# Mutating a nanobody against a galectin from Caenorhabditis bovis

A lone glutamate, set on a strand among aromatic and aliphatic side chains, was the only acidic residue in the site studied here. The target was a galectin from Caenorhabditis bovis, and the binder was a 113-residue nanobody. All structures and outcomes were computed rather than measured, with each effect inferred by comparing predicted interfaces.

Target sequence: MADGDEFIITAKLFEQNQLSRARALFELYSSSGAIILHFRHDFETPSQKKKIVLNSWSVWGWGNELHHASPFKPGQHVKIHVKKLGDIYEITLTDGVVLTFPHRFSDTQNPTSFYYLGDWTFSKIQMICAKRNSESE

Starting nanobody: QVQLQESGGGLVQAGGSLRLSCAASGNSDDLNLVGWYRQAPGKEREFVAAINHGGSTLYADSVKGRFTISRDNAKNTVYLQMNSLKPEDTAVYYCASITYDYWGQGTQVTVSS

Predicted structure:
């Protein structure tokens, strides 16, 4: 995933009575196996407040969590856009809210694989590649 | 929910080898990133090695070249091959699902001089 590339997820969150771990998440990995971006929606439960958590992971452990209010609801169909913009990731949520997350790794450690888990089902995953130097017109 | 069970620990002479296993039961999707950690008496738990869903591996500098992490998705099992063991490798070794932050009970490895 290079600068200007966009990753688009279309998914459906589970209904409240279908929750298992009460979390829905995806992760972008580097080729070395580090988690460059951990995106998690936590469902509301008696022991857990609804929120979005952003983080990264390496041999040094989890980084500092960034927390945001989550606009998602059980059973909702959601579309999430992730765009790489140099030293940040711009994450656009279904309601148009935009979150940012810093690229915490070197310029040469970019996302190369994607994985998702938790209480949602994916219907579509798209990679939109930014225009490269090969196009002059 | 996945449950993790470590095995293969024991007593070994310095320079010897052991192979640890981490068997998972339950949903295999929970094994997207699995790690081995270790804790020696009086020390903090430290990272040893990790392997992700696609087979990419990470190692602590102290074990690089001596330890090899691998996975068998058909058996839902992650392995840690430990070669050229040193007394400093003596610890309880834990397997963990890093994304979900849950841990096995640990297996003792003791390396005698």
């Amino acid at each position: 995933m290079a600068d200007g590339d966009e990753f688009i997820i279309t998914a459906k969150l589970f209904e409240q009575n279908q929750l298992s771990r009460a979390r829905a998440l995806f992760e972008l990995y580097s080729s070395s196996g580090a988690i460059i971006l951990h995106f998690r929606h936590d469902f509301e439960t008696p022991s857990q407040k609804k929120k979005i958590v952003l983080n990264s992971w390496s041999v040094w452990g989890w980084g500092n969590e960034l927390h945001h209010a989550s606009p998602f609801k059980p059973g909702q169909h959601v579309k999430i856009h992730v765009k790489k913009l140099g030293d940040i990731y711009e994450i656009t949520l279904t309601d148009g809210v935009v979150l940012t997350f810093p690229h915490r790794f070197s310029d040469t450690q970019n996302p190369t694989s994607f994985y998702y888990l938790g209480d949602w089902t994916f219907s579509k995953i798209q990679m939109i590649c930014a225009k490269r130097n090969s196009e002059s017109e | 929910q996945v449950q993790l069970q470590e095995s293969g620990g024991g007593l070994v002479q310095a320079g010897g080898s052991l192979r640890l296993s981490c068997a998972a039961s339950g949903n295999s999707d929970d094994l997207n990133l699995v790690g081995w950690y270790r804790q020696a008496p009086g020390k903090e738990r430290e990272f040893v090695a990790a392997i992700n869903h696609g087979g990419s591996t990470l190692y602590a500098d102290s074990v690089k070249g001596r330890f090899t992490i691998s996975r068998d998705n058909a058996k839902n099992t992650v392995y840690l091959q430990m070669n050229s063991l040193k007394p400093e490798d003596t610890a309880v070794y834990y397997c963990a699902s890093i994304t979900y932050d849950y841990w096995g009970q640990g297996t003792q490895v003791t390396v005698s001089s």

Residues were numbered sequentially along each chain, without an antibody scheme. Initially, the binder's N32 and T99 hydrogen-bonded to that glutamate, E27. Binder L33, F47, L58 and I98 gathered around target W57, and binder D30 formed a salt bridge with target R21. Each step mutated the best design so far, termed the baseline.

## Step 1: Y59F+Y100R

Predicted binding after Y59F+Y100R was essentially unchanged, and the baseline stood. In CDR3, Y100 had rested against target R21, L25 and L117. Arginine lost the leucines and brought positive charge near target R21 and R23, perhaps offset by a new hydrogen bond from binder N27 to R21. In CDR2, Y59 had made no steady contact, and F59 only grazed target V59.

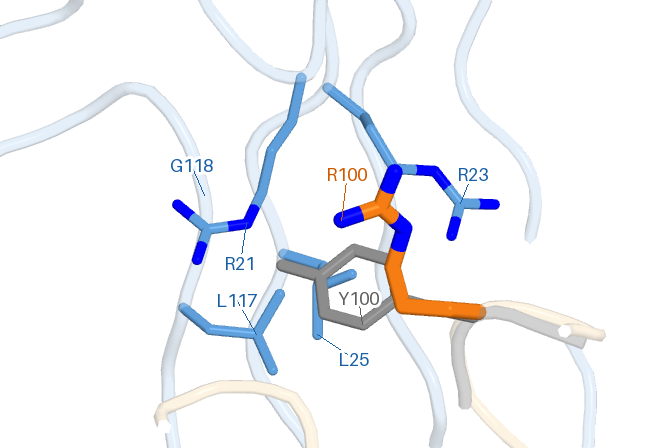
Y100R is shown with the old side chain in gray, the new in orange, and target R21, R23, L25 and L117 in blue. Each close-up shows one of several predicted models, with close polar atoms joined by dashes; a bond that most other predictions lack is treated as absent in the text.

## Step 2: Y100L

Benchmarked against the baseline, Y100L ranked about equally for predicted binding and was not kept. Leucine retained target L117 but no longer reached R21 or L25, while binder N32 gained packing against target Y29. The aromatic ring at position 100 therefore seemed dispensable.

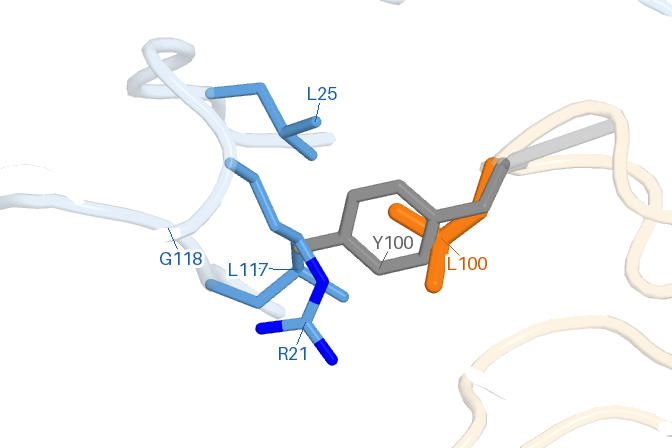
Y100L is shown with target R21, L25 and L117.

## Step 3: D29N+L33F

The D29N+L33F variant showed a loss of predicted affinity and was discarded. Both CDR1 positions kept their target partners: residue 29 brushed Y115 and L117, and residue 33 lay against Y29, I35 and W57. Binder N52, however, lost contact with target Y29, possibly because the larger ring crowded that region.

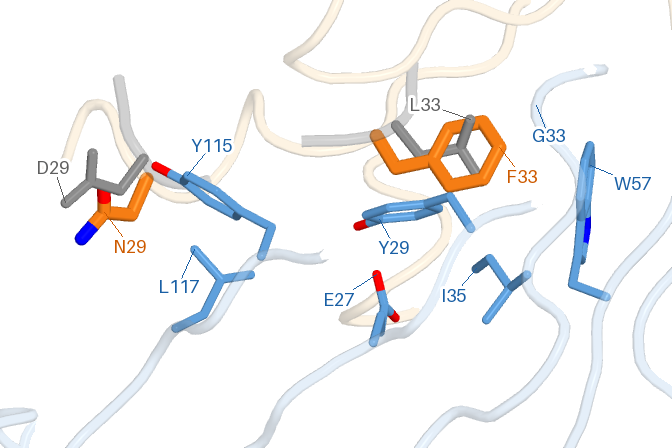
D29N+L33F is shown with target Y29, I35, W57, Y115 and L117.

## Step 4: N32H

No appreciable effect on affinity was expected from N32H, and the baseline remained. In CDR1, histidine preserved the hydrogen bond to target E27 and the packing against Y115 and L117, but not the bond to Y29. Binder L33 also parted from target Y29, and binder Y100 from target L25, apparently at little net cost.

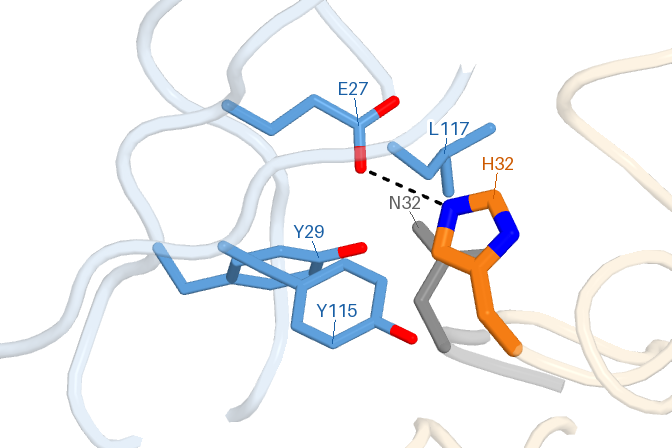
N32H is shown with target E27, Y29, Y115 and L117.

## Step 5: N52A+T99A

Predicted binding after N52A+T99A was greatly reduced, and the pair was dropped. N52 in CDR2 had leaned on target Y29, and T99 in CDR3 had hydrogen-bonded to target E27. Alanine plausibly removed both interactions, but the nanobody could not be placed reliably, leaving its new contacts unknown.

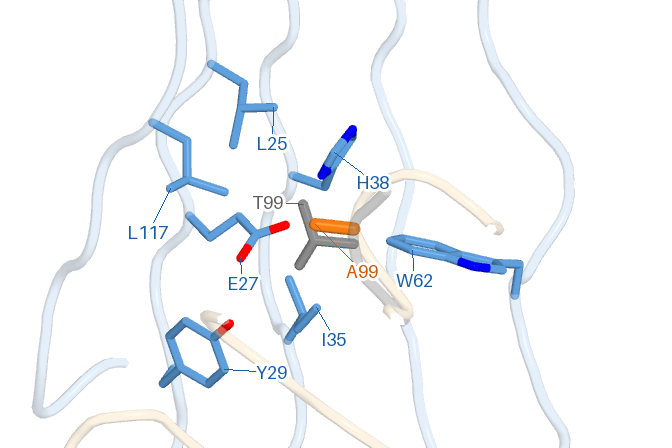
T99A is shown with target E27, Y29, H38 and W62.

## Step 6: N32Y+T99R

Against the baseline, N32Y+T99R ranked far lower for predicted binding and was rejected. Both hydrogen-bonding partners of target E27 had been replaced by much larger residues. Crowding was a possible cause, although no dependable arrangement of the complex emerged to confirm it.

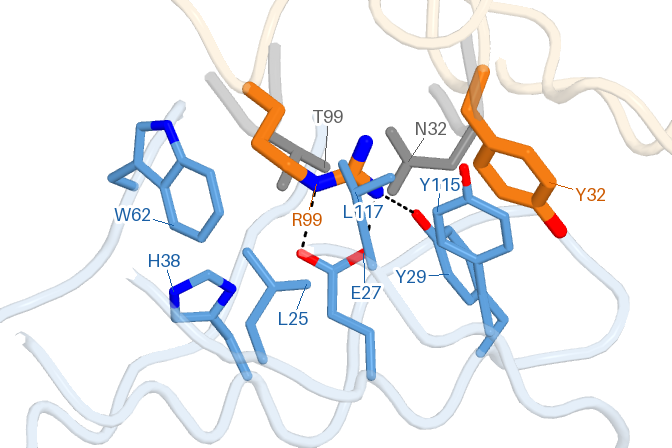
N32Y+T99R is shown with target E27, Y29, W62 and Y115.

## Step 7: N32H+T99V

The N32H+T99V variant gained predicted affinity and became the baseline. H32 kept its bond to target E27, and the contact losses of step 4 recurred. Valine gave up threonine's bond to E27 but settled against target W62 and made a backbone hydrogen bond to target R23. Binder D29 also moved against target L117.

Since N32H alone had been neutral, the gain pointed to T99V, at least alongside histidine. Valine resembles threonine with a methyl in place of the hydroxyl, which probably suited the neighbouring tryptophan.

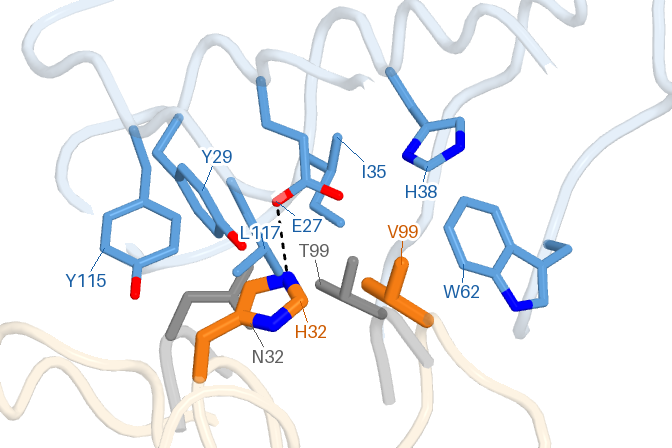
N32H+T99V is shown with target E27, Y29, W62, Y115 and L117.

## Step 8: A50V+Y100D

The predicted effect of A50V+Y100D on affinity was strongly detrimental, and neither mutation was kept. D100 exchanged tyrosine's packing for salt bridges with target R21 and R23. In CDR2, V50 touched target W57 as alanine had, but binder F47 and L58 lost that tryptophan, and L58 also lost target S32. Valine may have displaced its neighbours, though the mutations were not tested separately.

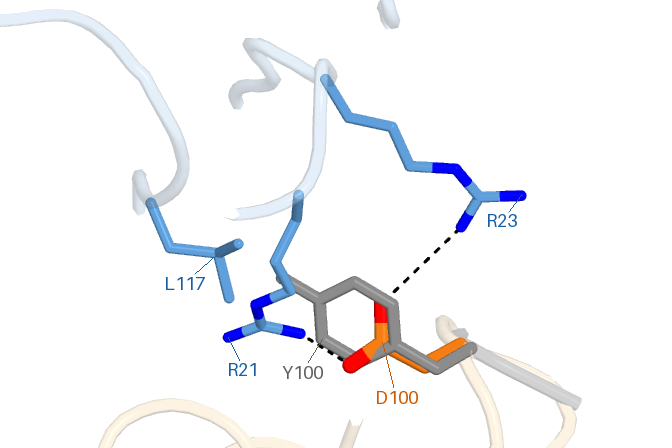
Y100D is shown with target R21, R23 and L117.

## Step 9: V99R+Y102L

Modelled binding after V99R+Y102L fell sharply, and the baseline stood. R99 left target R23 and W62 to form a salt bridge with E27, a hydrogen bond to Y29 and packing against L25, Y115 and L117. Binder H32 switched its bond from E27 to target Y115. In CDR3, Y102 had packed against and hydrogen-bonded to target R21, which leucine scarcely reached. The new contacts apparently could not repay those disrupted.

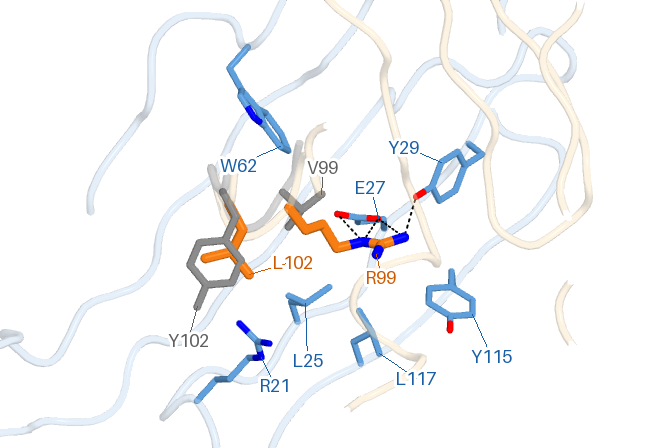
V99R+Y102L is shown with target R21, E27, Y29, W62 and Y115.

## Step 10: L33F

Compared with the baseline, L33F ranked lower for predicted binding and was set aside. Phenylalanine added target Y29 to leucine's contacts with I35 and W57, but binder V99 lost its backbone bond to target R23. Together with step 3, this suggested that a ring here unsettled other parts of the interface.

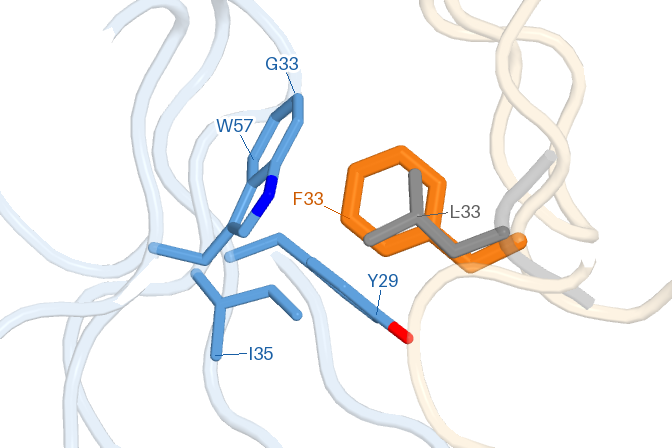
L33F is shown with target Y29, G33, I35 and W57.

## Step 11: Y102W

The Y102W variant roughly matched the baseline in predicted affinity and was not adopted. Tryptophan still lay against target R21 but lacked tyrosine's hydrogen bond, and binder D29 slipped from target L117. An aromatic face beside the arginine may have been sufficient.

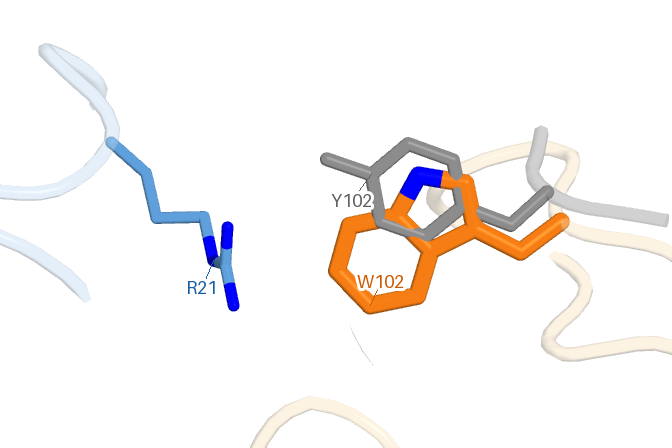
Y102W is shown with target R21.

## Step 12: I98L+Y100F

The computed effect of I98L+Y100F on affinity was severely detrimental, and the pair was discarded. In CDR3, I98 had nestled against target W57 and W62, whereas leucine only skimmed R23 and W62. F100 added target R23, L25 and G118 to tyrosine's contacts, but binder L58 lost target S32 and binder Y102 lost its bond to R21. Poorer tryptophan packing was a plausible cause, although I98L was never isolated.

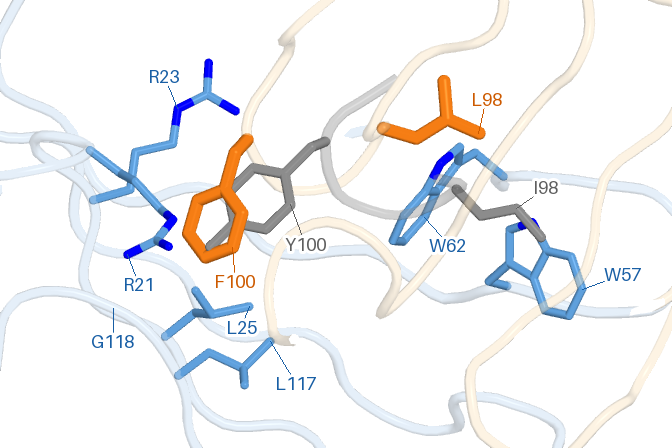
I98L+Y100F is shown with target R21, R23, W57, W62 and L117.

## Step 13: D29M

Predicted binding after D29M was about the same, so aspartate stayed. It had packed against target L117, while methionine made only glancing contact with target Y115. This CDR1 side chain appeared to contribute little.

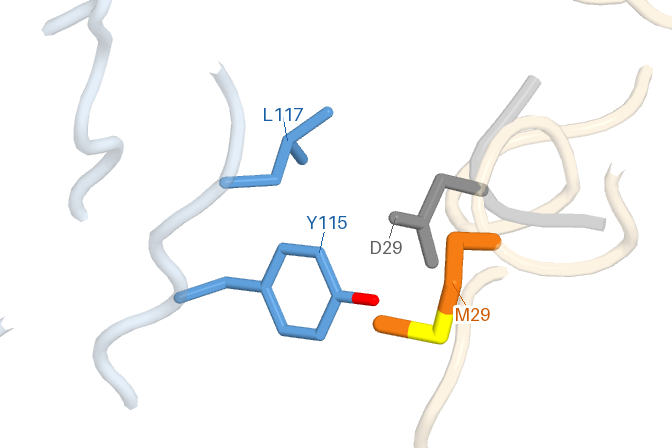
D29M is shown with target Y115 and L117.

## Step 14: Y100R

Benchmarked against the baseline, Y100R ranked about level for predicted binding and was not retained. Arginine traded packing against target R21 and L117 for contact with the like-charged R23. Target R21 lost its bond to binder Y102 but gained a hydrogen bond with binder N27 and a salt bridge with binder D29, which may have balanced the cost.

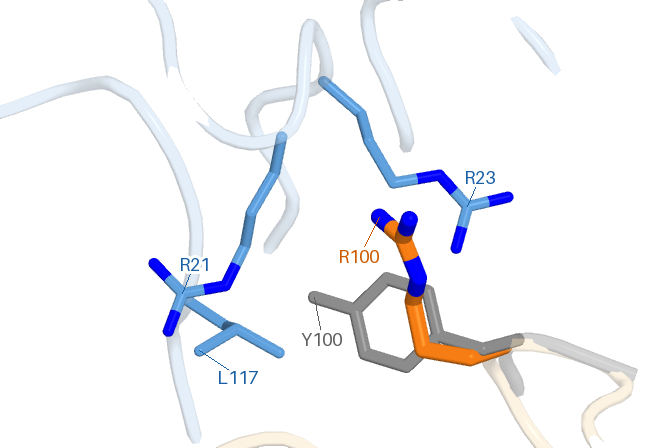
Y100R is shown with target R21, R23 and L117.

## Step 15: D30E

The D30E variant brought a gain in predicted affinity and became the baseline. This CDR1 position kept its salt bridge with target R21, while binder H32 lost contact with target L117. The contacts alone did not explain the gain, though glutamate's longer reach may have allowed better geometry.

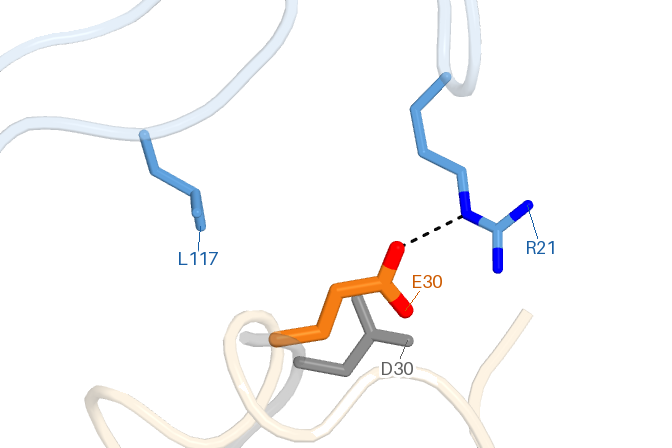
D30E is shown with target R21 and L117.

## Step 16: I98R+Y100F

The expected effect of I98R+Y100F on affinity was highly detrimental, and the baseline was preserved. The complex was too uncertain for contacts to be read. A long, charged residue probably suited target W57 and W62 poorly, but Y100F, shared with step 12, could not be excluded as a cause.

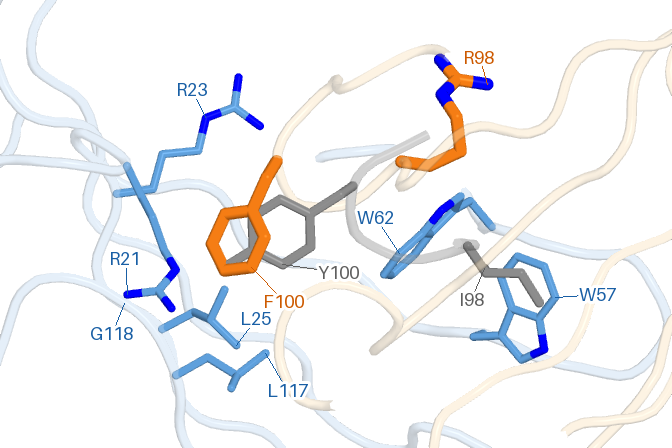
I98R+Y100F is shown with target R21, R23, W57, W62 and L117.

## Step 17: H53F+Y100Q

Predicted binding after H53F+Y100Q improved, and both mutations were kept. In CDR2, phenylalanine lay against target Y29 and Y115 as histidine had, offering those rings a less polar partner. Q100 replaced packing against target R21 and L117 with a hydrogen bond to R23, and binder V99 gained contact with target E27. Either mutation, or both, could have supplied the benefit.

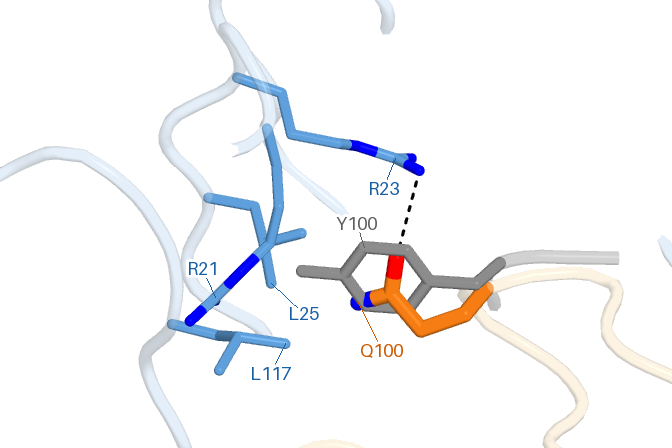
Y100Q is shown with target R21, R23, L25 and L117.

## The resulting design: D30E+N32H+H53F+T99V+Y100Q

The best design overall ranked far above the start for predicted binding, and its interface was modelled with confidence.

Final nanobody: QVQLQESGGGLVQAGGSLRLSCAASGNSDELHLVGWYRQAPGKEREFVAAINFGGSTLYADSVKGRFTISRDNAKNTVYLQMNSLKPEDTAVYYCASIVQDYWGQGTQVTVSS

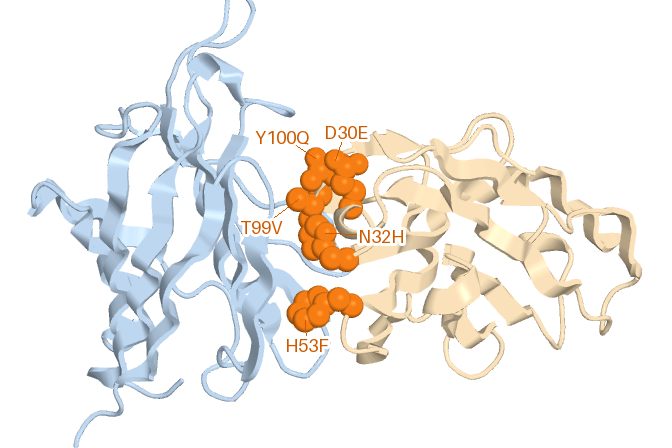
The whole complex is shown with the target in pale blue, the binder in pale orange and the mutated side chains as orange spheres.

Around the target's aromatic residues, the predictions favored nonpolar side chains of closely fitting size. Binder L33, F47, A50, L58 and I98 covered target W57, I98 and V99 met target W62, and F53 lay against target Y29 and Y115. The favored polar contacts paired binder E30 with target R21 and a hydrogen-bonding residue at position 32 with target E27, while binder S56 bonded to the backbone of target S31. Binder position 100 was permissive, accepting tyrosine, leucine, arginine or, alongside F53, glutamine. Position 29 tolerated methionine, and position 102 took tyrosine or tryptophan.

The predictions disfavored phenylalanine at binder position 33. On the evidence of paired mutations only, they also argued against replacing I98, enlarging A50, or placing alanine or arginine at position 99. Above all, they favored preserving the tryptophan packing and the bond from position 32 to target E27, since added salt bridges did not rescue variants that disturbed them.